# Side-chain swaps in a minibinder against a single-stranded DNA-binding protein

The target is a single-stranded DNA-binding protein from Chloroflexota.

Target sequence: MNKIMLIGNLGRDPEMSYTPTGVAVTKFSLAVNRISKSPSGERQEETDWFNIVTWRQLAETCNTYLHKGQKVYIEGRLTQRKYTDKEGNQRTAVEVIANDMEMLTPKNQSGSSGFIGEDEGDALGELDDHPF

Starting binder sequence: SYYLSEEEYEEALEEIERQFEEARENFDMQRAIRLFERVLDLLEMYMEQGMDNDELFQRMMELMEEMEDFVEALQANQ

Computed backbone of the complex, before any changes:
Amino acid sequence: MNKIMLIGNLGRDPEMSYTPTGVAVTKFSLAVNRISKSPSGERQEETDWFNIVTWRQLAETCNTYLHKGQKVYIEGRLTQRKYTDKEGNQRTAVEVIANDMEMLTPKNQSGSSGFIGEDEGDALGELDDHPF
Amino acid sequence: SYYLSEEEYEEALEEIERQFEEARENFDMQRAIRLFERVLDLLEMYMEQGMDNDELFQRMMELMEEMEDFVEALQANQ
Repeated sequence: MNKIMLIGNLGRDPEMSYTPTGVAVTKFSLAVNRISKSPSGERQEETDWFNIVTWRQLAETCNTYLHKGQKVYIEGRLTQRKYTDKEGNQRTAVEVIANDMEMLTPKNQSGSSGFIGEDEGDALGELDDHPF
Repeated sequence: SYYLSEEEYEEALEEIERQFEEARENFDMQRAIRLFERVLDLLEMYMEQGMDNDELFQRMMELMEEMEDFVEALQANQ
């Protein structure tokens, strides 16, 4: 079984392009926080980054409605793709091929004029579950 | 949504691969574009029904990449 479900925040605005065959593709990165324990037992917060790939109607929807910092649910399949980096080393890219997306940011906050910095702390600061 | 069995996916992909080989031999870019969309239709249906067959999934992804490369090569030579 290969299925992945993610909840996280966009690191940047989505990037939409078209394949050579004319099919819409939208890509974005998703920050997923997790809680772990240090060797001393202290609670730690770590961030995992996932590369999301969408096609066709889902790509157009994501490009139209998603913005940097938006909280989303993503469902899809995890893939591994090999490539050669700028230094000539073989690397493996981990990508999520999405088949479903659901916006979790409350509608009255999606148009916020709030500060959205890519390297600044969590601009959304809102870790509460209210409201959807 | 219409669901397919693993055997039905395999049969559809075999036919698409056969037609792609013909499109490649004849330099038929438009046919390759249509075949790409058929593979993408299968991939979307595959994911919607939640089928769990990594080999089948990888086959669809690889085939789509081959079709993209073919179309791109033909566009570069026009």

All structures and binding effects described here are computed, not measured in a laboratory.

## 1. Leu40Arg

Leu40, on the binder's second helix, lies against the target's Val23, Trp55 and Arg56. Due to Leu40Arg, the predicted interaction is severely undermined, and the starting design remains the parent. The candidate finds no reliable binding position. Arginine probably suits this site poorly because it brings a charge to a largely nonpolar patch, beside another arginine.

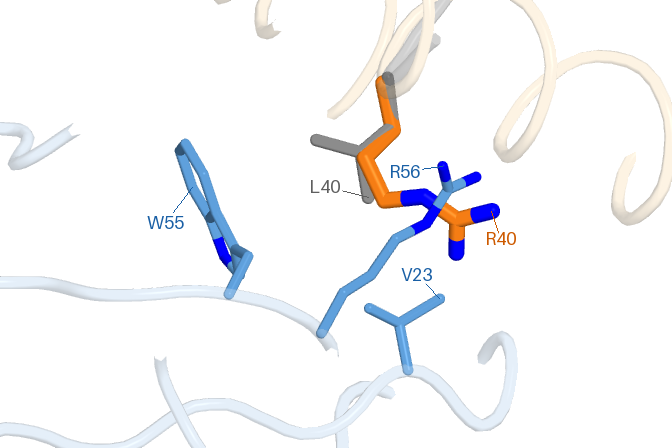
Leu40Arg is overlaid on the parent's pose near Val23, Trp55 and Arg56, with the old side chain gray, the new one orange and target residues blue. Throughout, dashed lines are the polar contacts of just the one model drawn; the text goes by what most predictions agree on, which may be fewer bonds.

## 2. Glu44Ile

One helical turn along, the binder's Glu44 forms a salt bridge with the target's Arg56. Carrying Glu44Ile, the binder is expected to attach less firmly, and the swap is dropped. Isoleucine only grazes Arg56, and the binder's Glu68 also loses touch with the target's Pro20. The missing charge pair is the likeliest cause.

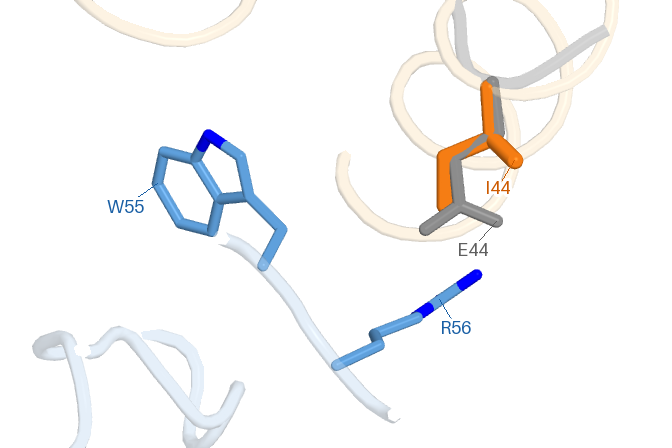
Glu44Ile is shown with the target's Trp55 and Arg56.

## 3. Met61Arg

Met61, on the binder's third helix, rests on the target's Trp55 and Ile97. The Met61Arg mutant is classed as affinity-reducing in the prediction and is set aside. Arginine reaches the same partners, so the contacts alone do not explain the loss. Holding a charge against hydrophobic side chains may be the cost.

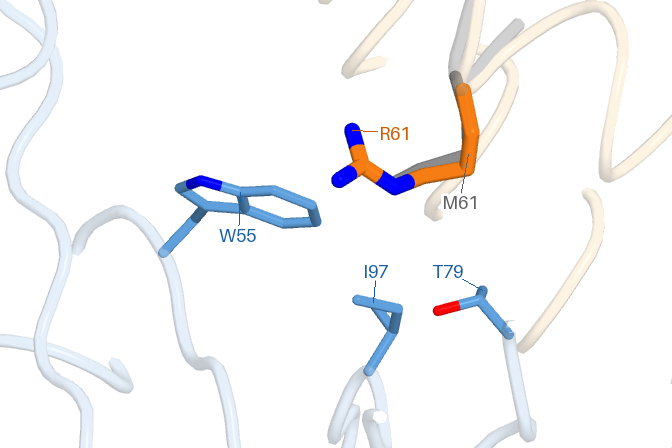
Met61Arg is shown with the target's Trp55, Thr79 and Ile97.

## 4. Leu40Gln

This candidate puts glutamine in place of the leucine that meets the target's Val23, Trp55 and Arg56. If we introduce Leu40Gln, we see far looser predicted binding, so leucine stays. Again no dependable pose emerges. Since a neutral amide fails as arginine does, polarity itself seems to be the trouble.

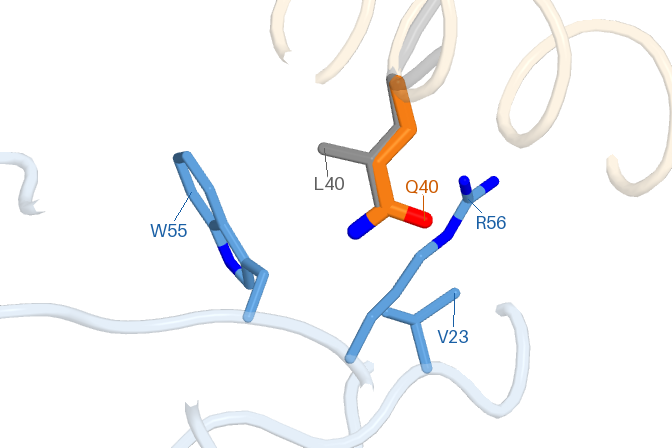
Leu40Gln is overlaid on the parent's pose beside the target's Val23, Trp55 and Arg56.

## 5. Val71Ile

Late in the third helix, the binder's Val71 sits against Pro20 and Thr21 of a target loop. Due to Val71Ile, the modelled interaction is weakened, and the parent stands. Isoleucine keeps Pro20 but loses Thr21, while the backbone of the binder's Glu37 gives up its hydrogen bond to the target's Arg56. Even one extra carbon may shift how the binder sits.

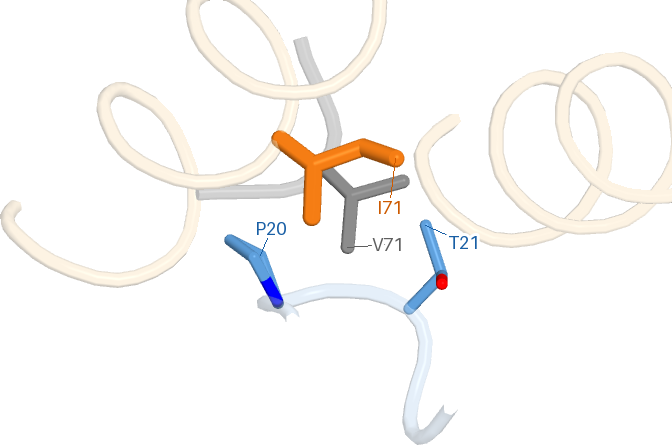
Val71Ile is shown with the target's Pro20 and Thr21.

## 6. Met64Tyr

Met64, in the binder's third helix, touches the target's Trp55. With Met64Tyr, the binder is predicted to hold less firmly, and methionine is retained.

Tyrosine keeps that contact and adds a hydrogen bond to Trp55, but its surroundings rearrange. The binder's Phe36 moves from the target's Val23 to Thr19, its Phe57 leaves Thr79, and its Glu37 gains Thr21 but loses the backbone bond to Arg56. Accommodating the rigid ring apparently costs more than the new bond returns.

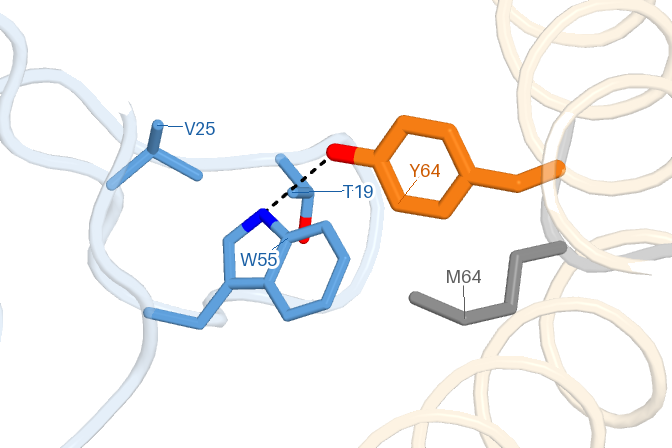
Met64Tyr is shown with the target's Thr19, Val25 and Trp55.

## 7. Asp54Glu

Near the start of the third helix, the binder's Asp54 makes a salt bridge with the target's Arg77. The prediction classes Asp54Glu as affinity-enhancing, and this candidate becomes the parent. Glutamate leaves Arg77 to lie against the target's Asn2 and hydrogen-bond with it. The longer side chain plausibly helps by reaching the target's N-terminus, even at the price of a salt bridge.

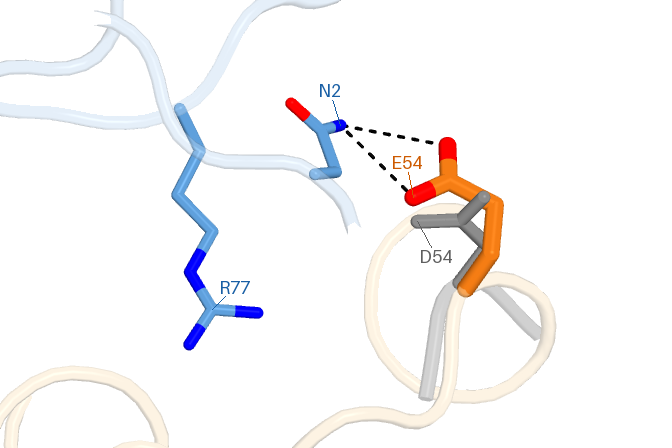
Asp54Glu is shown with the target's Asn2 and Arg77.

## 8. Glu44Phe

Here an aromatic ring replaces the binder's Glu44, a salt-bridge partner of the target's Arg56. Introducing Glu44Phe gives looser computed binding, so the swap is discarded. Phenylalanine finds the target's Trp55 and Asn99, but this packing does not appear to repay the lost charge pair. Together with the isoleucine result, this suggests that position 44 needs its acid.

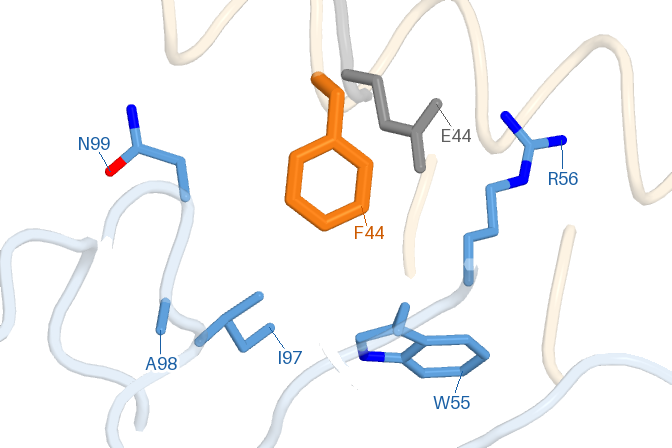
Glu44Phe is shown with the target's Trp55, Arg56, Ile97, Ala98 and Asn99.

## 9. Glu65Trp

Glu65, midway along the binder's third helix, makes only marginal contact with the target's Arg81. Due to Glu65Trp, the predicted interaction is greatly reinforced, and the swap joins Glu54 in the parent. Tryptophan lies against Arg81, and the binder's Asp69 gains a salt bridge to that same residue. A broad indole ring is a good partner for arginine's flat, charged end, which may account for the gain.

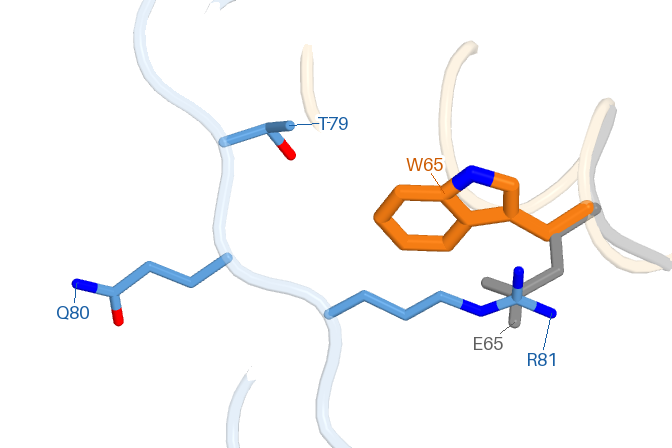
Glu65Trp is shown with the target's Thr79, Gln80 and Arg81.

## 10. Glu37Gln/Leu40Trp/Val71Tyr

In the parent, Glu37 touches the target's Val23 and bonds through its own backbone to Arg56. Leu40 meets the target's Trp55 and Arg56, and Val71 meets Pro20 and Thr21. Carrying Glu37Gln/Leu40Trp/Val71Tyr, the binder is expected to attach far less firmly, and none of the swaps is kept. No convincing complex forms. Large rings at two closely fitted positions could crowd the interface, though no single swap can be blamed.

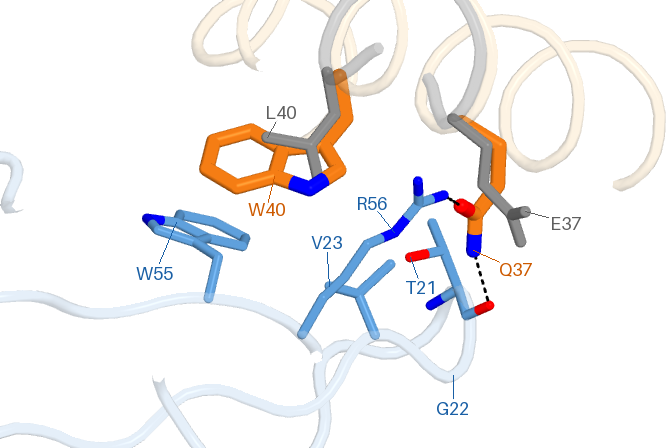
Leu40Trp and Glu37Gln are shown with the target's Thr21, Gly22, Val23, Trp55 and Arg56.

## 11. Phe36Val/Tyr46Phe/Gly50Asp

On the binder's second helix, Phe36 covers the target's Thr21 and Val23, while Tyr46 leans on Arg77 and hydrogen-bonds to it. Gly50, in the following loop, just brushes Arg77. Phe36Val/Tyr46Phe/Gly50Asp is predicted to enhance affinity, and all three swaps pass into the parent.

Val36 keeps only Thr21, and Phe46 stays on Arg77 without the hydrogen bond. Asp50 forms a salt bridge with the target's Lys3, despite lying near the like-charged Glu75. Elsewhere, the binder's Glu37 gains a salt bridge to Arg56, Leu40 regains Val23 and Met47 reaches Gly76, while Glu68 leaves Pro20. The new charge pairs may drive the gain, but the credit belongs to the whole set.

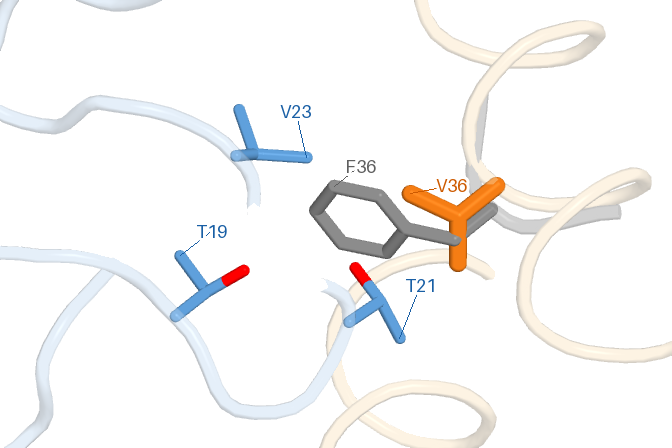
Phe36Val is shown with the target's Thr19, Thr21 and Val23.

## 12. Glu37Gln/Asp41Trp/Leu43Met

The binder's Glu37 and Asp41 both form salt bridges with the target's Arg56, and its Leu43 rests on Trp55. If we introduce Glu37Gln/Asp41Trp/Leu43Met, we see much looser modelled binding, and the parent is unchanged.

Gln37 still hydrogen-bonds to Arg56, Trp41 scarcely reaches it, and Met43 remains on Trp55. Farther off, the binder's Trp65 loses the target's Arg81, although Glu54 pairs with Arg77. Stripping acids from around Arg56 is a plausible cause, but the swaps are not separated.

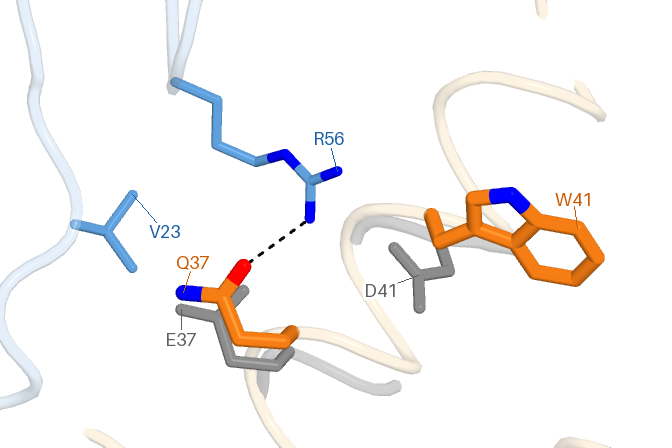
Glu37Gln and Asp41Trp are shown with the target's Val23 and Arg56.

## 13. Leu40Ile

The binder's Leu40, lying against the target's Val23, Trp55 and Arg56, is exchanged for its isomer. Under Leu40Ile, the predicted interaction is essentially undisturbed, and the parent keeps leucine. Isoleucine meets the same residues, while the binder's Met61 gains the target's Thr79 and its Met47 loses Gly76. Given the arginine and glutamine results, nonpolar character seems to matter more here than exact branching.

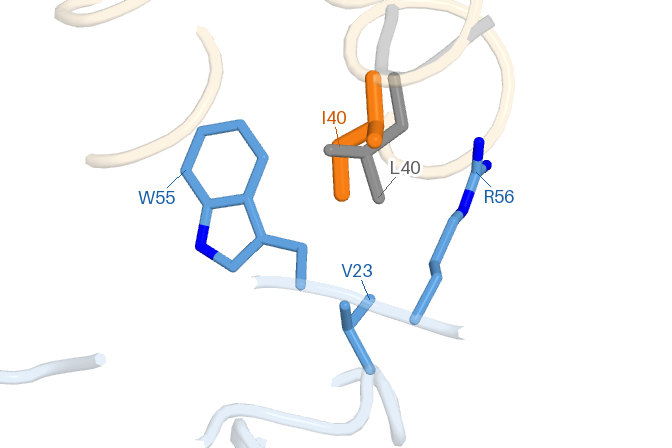
Leu40Ile is shown with the target's Val23, Trp55 and Arg56.

## 14. Leu43Met/Met51Ala/Glu68Ile

The binder's Leu43 touches the target's Trp55, and the backbone of its loop residue Met51 bonds to Arg77. Its Glu68 hydrogen-bonds to the target's Thr19 and Thr21, including the Thr21 backbone. Carrying Leu43Met/Met51Ala/Glu68Ile, the binder is predicted to attach much less firmly, and the set is dropped.

Ala51 preserves the backbone bond, but Met43 has no lasting contact. Ile68 lies along Thr19, Pro20 and Thr21 without hydrogen bonds, and the binder's Val36 slips off Thr21. Losing the polar anchor at position 68 may matter, as may losing the packing at 43.

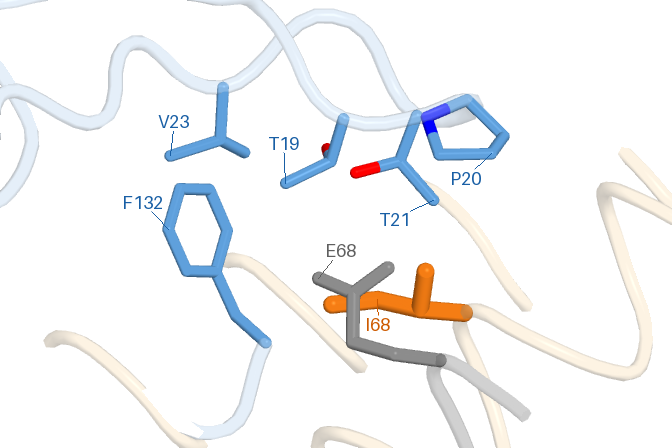
Glu68Ile is shown with the target's Thr19, Pro20, Thr21, Val23 and Phe132.

## 15. Glu37Asp

The binder's Glu37 holds the target's Arg56 through a salt bridge and a hydrogen bond from its own backbone. Glu37Asp is classed as about affinity-neutral in the prediction, and glutamate stays. Aspartate preserves both interactions, suggesting that either acid can reach the flexible arginine.

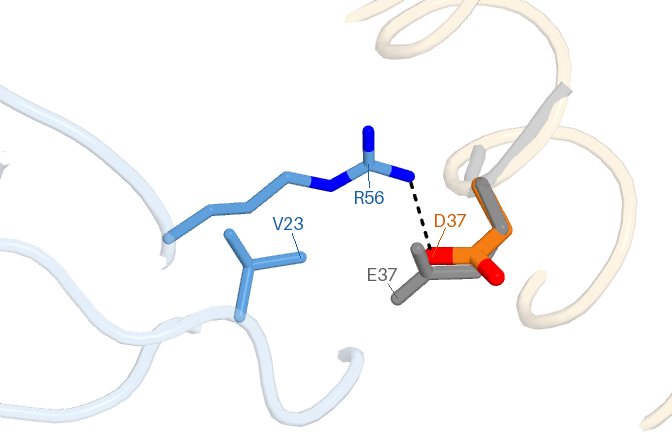
Glu37Asp is shown with the target's Val23 and Arg56.

## 16. Phe46His/Glu68Ala/Ala73Glu

The binder's Phe46 lies on the target's Arg77, and its Glu68 bonds to Thr19 and Thr21. Ala73, in the third helix, has no consistent target contact. If we introduce Phe46His/Glu68Ala/Ala73Glu, we see far looser predicted binding, and the parent stands. The candidate adopts no trustworthy pose. Alanine cannot make the side-chain hydrogen bonds of Glu68, and histidine is more polar than phenylalanine, but their separate effects are unknown.

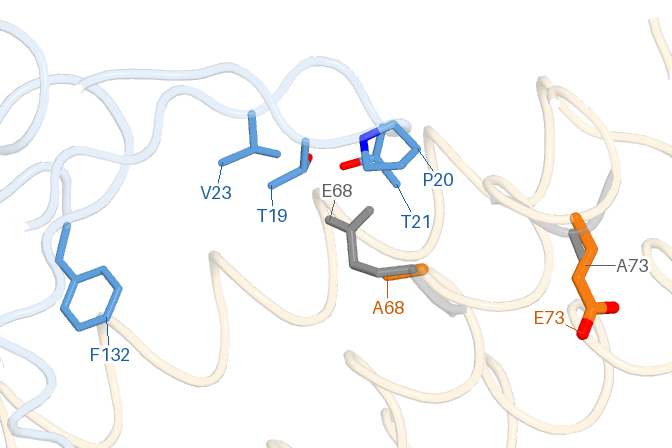
Glu68Ala and Ala73Glu are shown with the target's Thr19, Pro20, Thr21, Val23 and Phe132.

## The final design

The best design carries Phe36Val/Tyr46Phe/Gly50Asp/Asp54Glu/Glu65Trp. It is predicted to bind far better than the starting design, with a confidently modelled interface.

Final binder sequence: SYYLSEEEYEEALEEIERQFEEARENFDMQRAIRLVERVLDLLEMFMEQDMDNEELFQRMMELMWEMEDFVEALQANQ

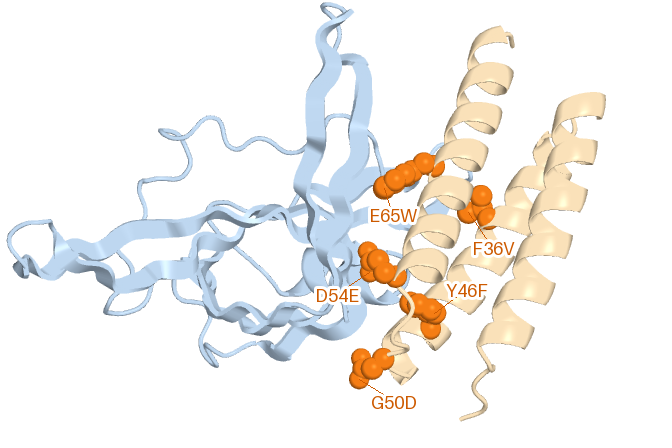
The final complex is shown with the target pale blue, the binder pale orange and the side chains that differ from the start as orange spheres.

## What this target wants from a binder

The predictions favor a nonpolar center over the target's Val23, Trp55 and Ile97, supplied by leucine or isoleucine at binder position 40 together with Leu43, Met47 and Met61. Beside it, they favor acids at binder positions 37, 41 and 44 around the target's Arg56. The evidence is clearest at 44, and either acid serves at 37.

At the edges, the clearest predicted gains come from the binder's Trp65 against the target's Arg81 and its Glu54 reaching Asn2. Val36 on Thr21, Phe46 on Arg77 and Asp50 paired with Lys3 are favored as a group. The target's Thr19 to Thr21 stretch appears to suit a compact Val71 and a hydrogen-bonding Glu68, though the latter is only changed alongside other swaps.

The predictions disfavor polar side chains at binder position 40, arginine at 61, hydrophobic replacements at 44, tyrosine at 64 and extra bulk at 71.